# Designing a minibinder against a blue-light sensor

The target is a Flavobacteriaceae protein of the family known as sensors of blue light using FAD, and the sequence here may be a single domain of it.

Target sequence: MIYELTYESVAKKGLLAADVHAILETSRARNVERGITGCLVYYNRRFIQILEGNQQTLQECYQKIQKDSRHRQVRIIAENAVEKRTFSEWGMAYFPIDENNVNHSELEQFRRNLKLLADFSKPESLSSILFWVKVKALLAEPPGLFL

Starting minibinder, 94 residues: MKKYTLRVKVPPDSLKTLEEMLSIADDLRDEHPDVDAYFQSGDDGSILLVITADDDNDVLEDLAEKFKDLGYDHITVYLPDGEVEVIPLKKKKQ

Structure prediction before any mutation:
């Protein structure tokens, strides 16, 4: 009935903070219209996303995601059916890295906020559990150099 | 190149087991450019690690070593016809 899919990818070289914000704006409106809920995390040039919704809709969405030139190395982590959604809406959490200056206080707050969100969401499904496992591992990485 | 698919049962346990299996999947993908590895729910509520690889890549041998390192003494594989094969892992250390 409800399908979940979690994937990861690597942002293309040269993706700017403004590009990331544009992804948020266009994706939110489209996902609401299509009944897609979930979470997209962007940190350290990597995307991790979980999507929830109708299976055919998600399969069509994922095919377009695979062809999106804003990232590469798109890899499914998990997929499964569930009786109820883990996420009530679709949203994005991101921390774009300034190439010359990283505000470590803001980074620590971003990490803490995402850990709290993960704990509060109480994930019980395969895709949602693995989504947060991957996000936690990603957030533990130090901010990398721009490639 | 001809490809094959393995459907490996994730041992029933805990979040720790899922984290271990995810680490194995990541290692396989990093070590083998032709390998994809991801997780699905089976119809019986089991969790499956699904691995696809080129026909000349013996991923099962590499997977067996990783399972032995974690202390498992077998691998359970789901075959395309719905049958189940249990593969014992030799040389298990006590």
């Amino acid at each position: 009935m409800i399908y979940e899919l979690t994937y990861e990818s690597v942002a293309k070289k040269g993706l700017l903070a403004a590009d990331v914000h544009a992804i948020l704006e266009t994706s939110r409106a489209r996902n609401v219209e299509r009944g897609i809920t979930g979470c997209l995390v962007y940190y350290n040039r990597r995307f991790i996303q979980i999507l929830e919704g109708n299976q055919q809709t998600l399969q069509e969405c994922y095919q377009k995601i695979q062809k999106d030139s804003r990232h590469r190395q798109v890899r499914i982590i998990a997929e499964n059916a569930v009786e109820k959604r883990t996420f009530s809406e679709w949203g994005m959490a991101y921390f774009p890295i300034d190439e010359n200056n990283v505000n470590h206080s803001e980074l620590e707050q971003f990490r803490r906020n995402l850990k709290l969100l993960a704990d509060f969401s109480k994930p019980e499904s395969l895709s949602s559990i693995l989504f947060w496992v991957k996000v936690k591992a990603l957030l533990a990485e130090p901010p990398g150099l721009f490639l | 190149m001809k490809k094959y698919t393995l459907r490996v049962k994730v041992p029933p346990d805990s979040l720790k087991t899922l984290e271990e299996m995810l680490s194995i999947a990541d290692d396989l993908r990093d070590e083998h450019p032709d390998v994809d590895a991801y997780f699905q729910s089976g119809d019986d509520g089991s969790i499956l690690l699904v691995i696809t690889a080129d026909d000349d890549n013996d991923v099962l041998e590499d997977l067996a070593e990783k399972f032995k390192d974690l202390g498992y003494d077998h691998i359970t594989v789901y075959l395309p016809d719905g049958e189940v094969e249990v593969i014992p892992l030799k040389k298990k250390k006590q």

The target's site has two parts. Its strands contribute Glu8 and the stretch from Arg75 to Asn80, while its helical portion offers nonpolar Leu126, Ile129, Leu130 and Val133, followed by Lys134. The binder meets them mainly with its first helix and second strand.

Every structure here is computed, and every binding outcome is inferred from those models, with nothing measured. Each variant is made from the running best and compared with it, beginning with the starting design.

## The nonpolar patch and the strand edge

Is there any binding penalty from mutating the binder's Leu18 to Tyr?

Prediction: None to speak of, and no bonus either. Leu18, in the first helix, only grazes the target's Leu126, Ile129 and Leu130, whereas tyrosine rests against the last two. The binder's Leu22 also reaches Leu130, but its Phe39 loses the target's Ala78, so gains and losses may cancel. The mutation is not kept.

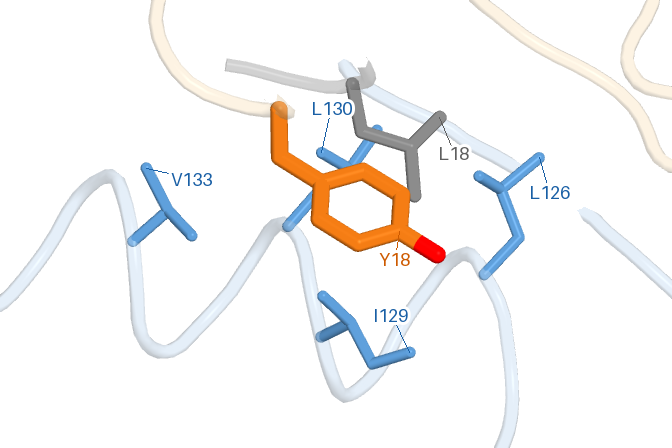
Leu18 to Tyr near the target's Leu126, Ile129, Leu130 and Val133, with the old side chain gray, the new one orange and target residues blue. The close-ups each come from a single predicted structure, whose polar contacts are dashed; some don't hold up in repeat predictions, and the text doesn't count them.

Does Phe39 to Trp favour binding or disfavour it?

Prediction: It disfavours it. In the binder's second strand, Phe39 makes backbone hydrogen bonds with the target's Ile77 and Glu79 and lays its ring against Ala78, Leu126 and Leu130. Tryptophan retains all of this. The binder's Leu18 and Leu22 gain helical contacts, while Gln40 stops packing against the target's Glu79. The larger ring may fit less comfortably, though the contacts leave the cause unclear.

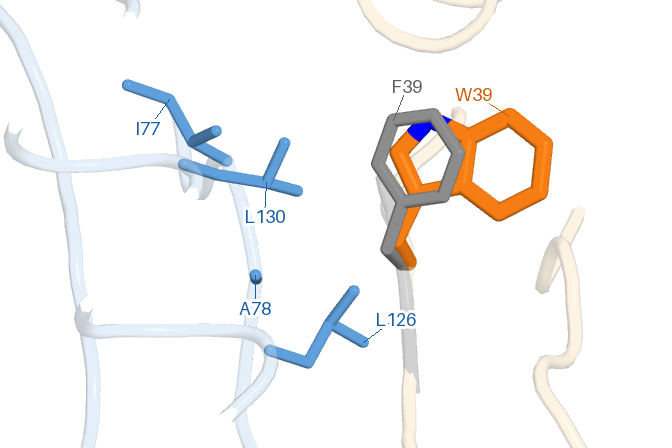
Phe39 to Trp beside the target's Ile77, Ala78, Leu126 and Leu130.

Suppose only variants that improve binding are worth making. Does one combining Asp26 to Tyr, Phe39 to Val and Ser41 to Gln qualify?

Prediction: It doesn't; binding falls sharply, and the model cannot place the binder reliably. Tyrosine cannot reproduce the salt bridge from Asp26 to the target's Lys134, and valine is much smaller than the ring it replaces. Ser41 had only skirted the target's Glu79, Asn80 and Leu126. No one mutation can be singled out.

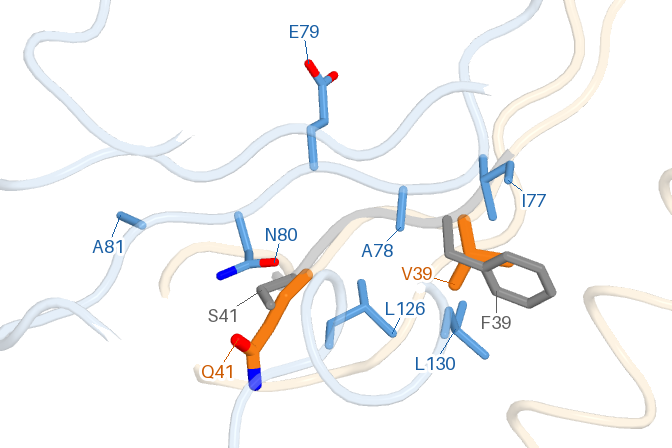
Phe39 to Val and Ser41 to Gln, with the target's Ile77 through Ala81, Leu126 and Leu130.

With Met1 to Ser, Ser41 to Pro and Val77 to Ile in the binder, is binding stronger or weaker?

Prediction: Neither; it is about equal. Binder positions 1 and 77, in a loop and the fourth strand, make no lasting target contact before or after. Pro41 settles against the target's Asn80, but Phe39 loses its packing on Ala78, and Gln40 on Glu79. The starting design remains the running best.

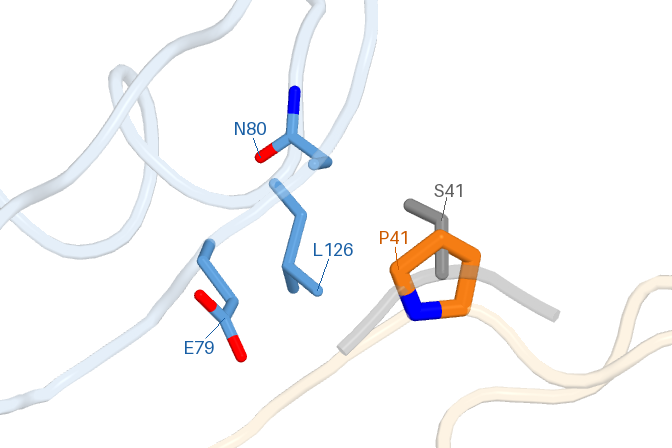
Ser41 to Pro near the target's Glu79, Asn80 and Leu126.

## The first helix and its surroundings

Does Val10 to Ala confer improved recognition of the target?

Prediction: No, recognition worsens. Neither side chain at this binder loop position touches the target consistently, and the only new contact is between the binder's Leu18 and the target's Leu126. The contacts do not explain the decline; valine may help support the binder's own fold.

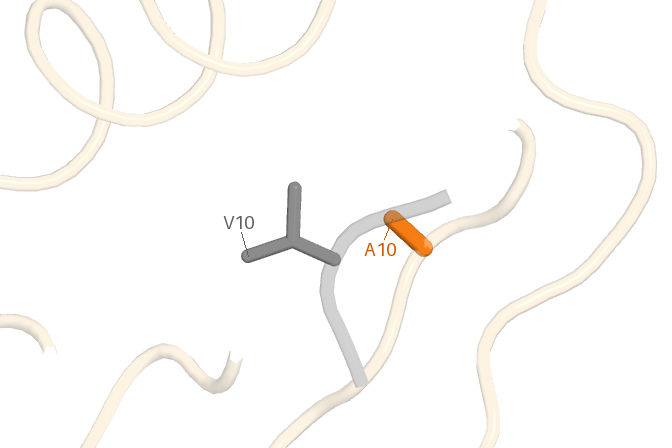
Val10 to Ala, with no target residue close enough to be drawn.

Do Glu19 to Arg, Leu22 to Ile and Phe39 to Met together carry a binding penalty?

Prediction: Yes, they do. The binder's Glu19 and Leu22 both lie against the target's Val133, and Leu22 also meets Lys134. Arg19 scarcely reaches Val133, and Ile22 contacts Ile77 and Leu130 instead. Met39 preserves the backbone hydrogen bonds but packs only against Leu130.

The binder's Arg29 trades its salt bridge with the target's Glu8 for a hydrogen bond to the Ile76 backbone, and Ser41 gains a backbone bond with Glu79. These additions apparently cannot offset the losses.

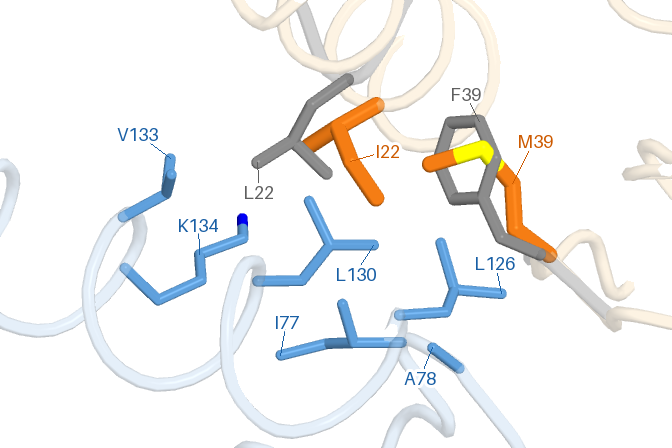
Phe39 to Met and Leu22 to Ile among the target's Ile77, Ala78, Leu126, Leu130, Val133 and Lys134.

Is binding favoured or disfavoured by Asp26 to Gln?

Prediction: Disfavoured. The binder's Asp26 forms a salt bridge with the target's Lys134 while sitting near Glu8, another negative charge. Glutamine removes that repulsion and still hydrogen bonds to Lys134. The outcome suggests that the charge pair is worth more than relief from Glu8.

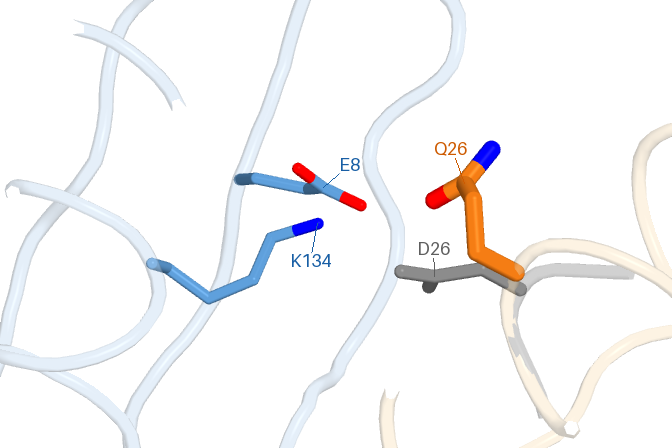
Asp26 to Gln with the target's Glu8 and Lys134.

If the budget covers only improved binders, does Leu22 to Gln qualify?

Prediction: It doesn't; binding goes down. Glutamine keeps leucine's contact with the target's Lys134 but gives up Val133. A polar amide is probably a poor substitute for hydrocarbon beside this nonpolar patch.

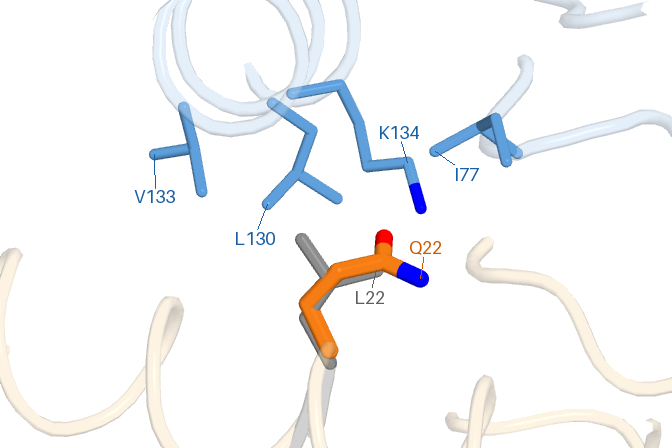
Leu22 to Gln near the target's Ile77, Leu130, Val133 and Lys134.

Which word fits binding after Glu19 to Asp, Leu22 to Tyr and Tyr38 to Trp: stronger or weaker?

Prediction: Weaker, by a wide margin, with no dependable arrangement of the complex. Both helix residues that covered the target's Val133 change, one shortened and one enlarged. Tyr38, which lay along the target's Ile76, Ile77 and Glu79, also grows. Crowding is plausible, but the three effects cannot be separated.

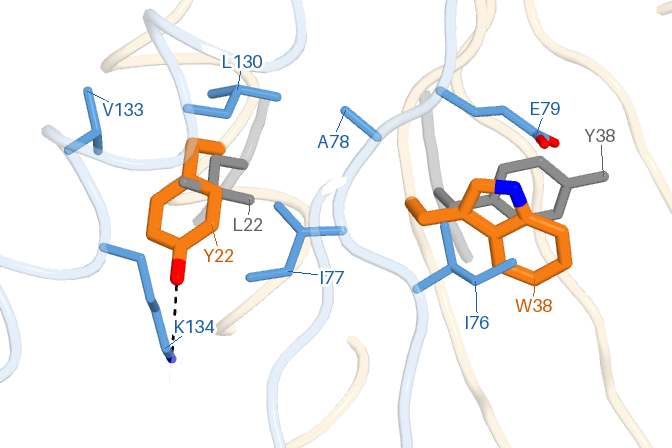
Leu22 to Tyr and Tyr38 to Trp, with the target's Ile76 through Glu79, Leu130, Val133 and Lys134.

Does Asp26 to Asn improve recognition of the target?

Prediction: No, recognition is far worse. Asparagine has nearly aspartate's shape but no charge, and the salt bridge to the target's Lys134 dwindles to a marginal contact. Both neutral amides thus fall short of aspartate, with the longer glutamine perhaps suffering less because it still makes a hydrogen bond.

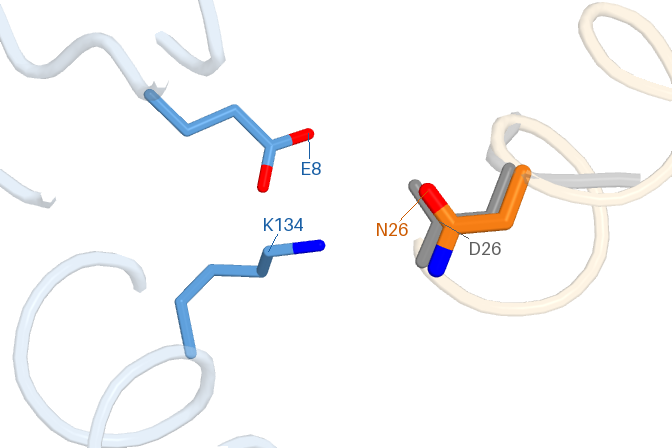
Asp26 to Asn with the target's Glu8 and Lys134.

Is there a binding penalty for combining Asp30 to Asn, Tyr38 to Ala and Phe39 to Glu?

Prediction: Yes, a large one, and the binder's position becomes uncertain. Asp30, in the first helix, only brushed the target's Arg75. The strand mutations remove two aromatic rings and put a charge where Phe39 met the target's Ala78, Leu126 and Leu130. Burying a charge there would be costly, although this variant does not isolate that effect.

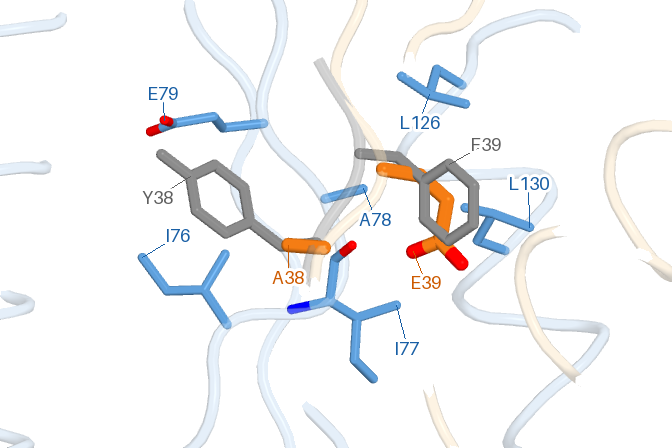
Phe39 to Glu and Tyr38 to Ala, laid onto the earlier design's pose, with the target's Ile76 through Glu79, Leu126 and Leu130.

Does Leu22 to Ile, on its own, favour binding or disfavour it?

Prediction: It disfavours it. Like glutamine, isoleucine holds on to the target's Lys134 and loses Val133. Being nonpolar is therefore not enough. Isoleucine branches closer to the backbone than leucine, and that shape probably suits this helical position less well.

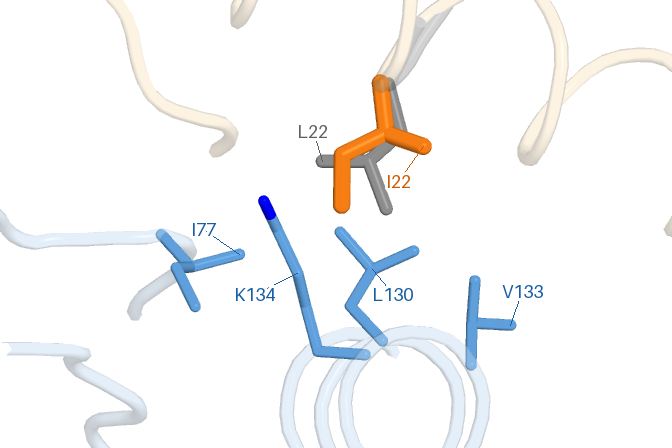
Leu22 to Ile near the target's Ile77, Leu130, Val133 and Lys134.

Would Leu18 to Lys, Asp26 to Asn and Arg29 to Gln together earn a place among variants that improve binding?

Prediction: They wouldn't; binding drops steeply. Lys18 packs against the target's Ile129 and Leu130, and the binder's Leu22 gains Leu130, while Glu19 loses Val133. Asn26 hardly meets Glu8 or Lys134. Gln29 stays against the target's Arg75 and avoids arginine's repulsion from Arg75 and Lys134, but forfeits the Glu8 salt bridge. Since Asn26 alone brings a large predicted loss, the other two mutations are hard to judge.

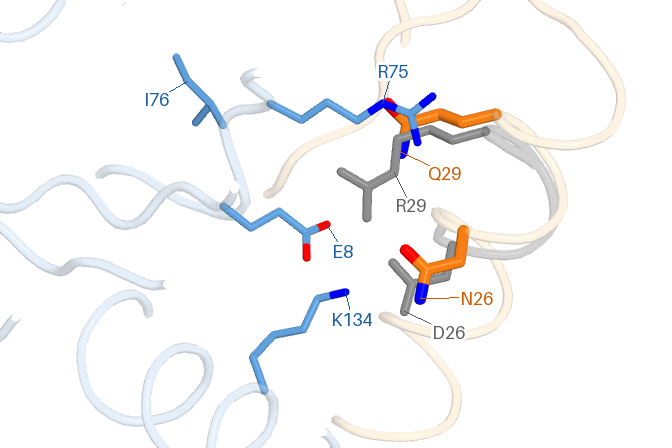
Arg29 to Gln and Asp26 to Asn among the target's Glu8, Arg75, Ile76 and Lys134.

## Along the target's strand, from Ile76 to Glu79

Does Tyr38 to Arg make binding stronger or weaker?

Prediction: Stronger. Tyrosine packs against the target's Ile76, Ile77 and Glu79. Arginine gives up Ile77 but keeps Ile76 and forms a salt bridge with Glu79. Its long side chain seems to suit a surface with nonpolar and acidic groups side by side. This variant becomes the running best.

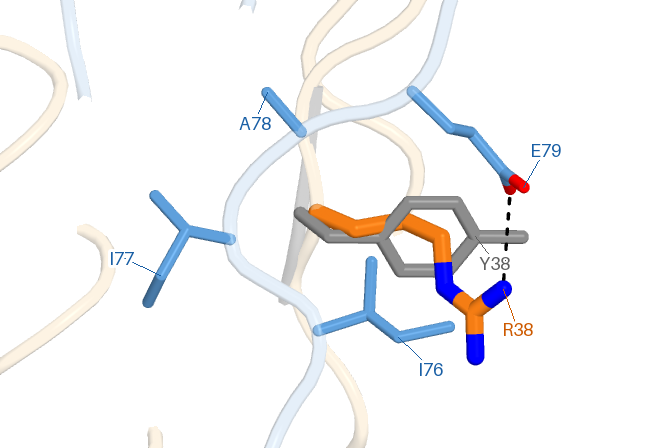
Tyr38 to Arg beside the target's Ile76, Ile77, Ala78 and Glu79.

With Arg38 in place, do Ala25 to Gln, Val35 to Ile and Asp62 to Ser confer improved recognition?

Prediction: Yes, recognition improves. Ala25, in the first helix, has no lasting target contact, whereas glutamine packs against the target's Ile77 and hydrogen bonds to its backbone. Positions 35, in a loop, and 62, in the second helix, make no steady contact before or after.

The binder's Leu18 and Leu22 now meet the target's Leu130, and Arg29 bonds to the Ile76 backbone, although Phe39 loses Leu126. Gln25 offers the most direct explanation, but it is never tested alone. All three mutations are carried forward.

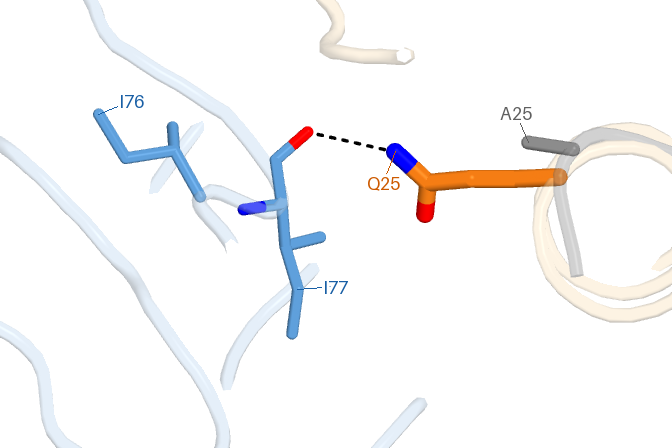
Ala25 to Gln beside the target's Ile76 and Ile77.

## What the target wants from a binder

The best design overall carries Ala25 to Gln, Val35 to Ile, Tyr38 to Arg and Asp62 to Ser. It is predicted to bind far better than the starting design, and its interface is modelled with confidence.

Final sequence: MKKYTLRVKVPPDSLKTLEEMLSIQDDLRDEHPDIDARFQSGDDGSILLVITADDDNDVLESLAEKFKDLGYDHITVYLPDGEVEVIPLKKKKQ

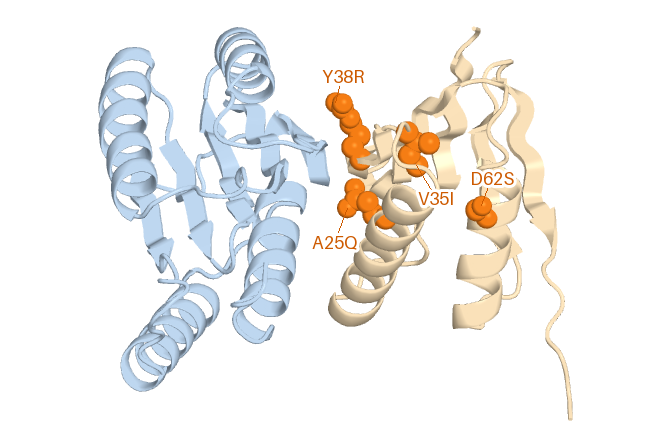
The whole final complex, with the target pale blue, the binder pale orange and side chains that differ from the start as orange spheres.

Against the target's nonpolar patch, the predictions favour closely fitted hydrocarbon: the binder's Leu22 on Leu130 and Val133, and Phe39 on Ala78 and Leu130. Leu18 adds contact with Leu130, and Ile47 with Leu126. Along the target's strand, they favour backbone pairing from position 39 to Ile77 and Glu79, with Gln40 also bonding to Glu79 and, less certainly, Gln25 reaching the Ile77 backbone.

Around these, the predictions favour complementary charges: the binder's Asp26 for Lys134 and Arg38 for Glu79. Arg29 pairs with Glu8, though its separate worth is untested.

They argue against neutral amides at binder position 26, glutamine or isoleucine at 22, tryptophan at 39 and alanine at 10. Extra contacts alone are a poor guide, since several variants gain them with no predicted benefit.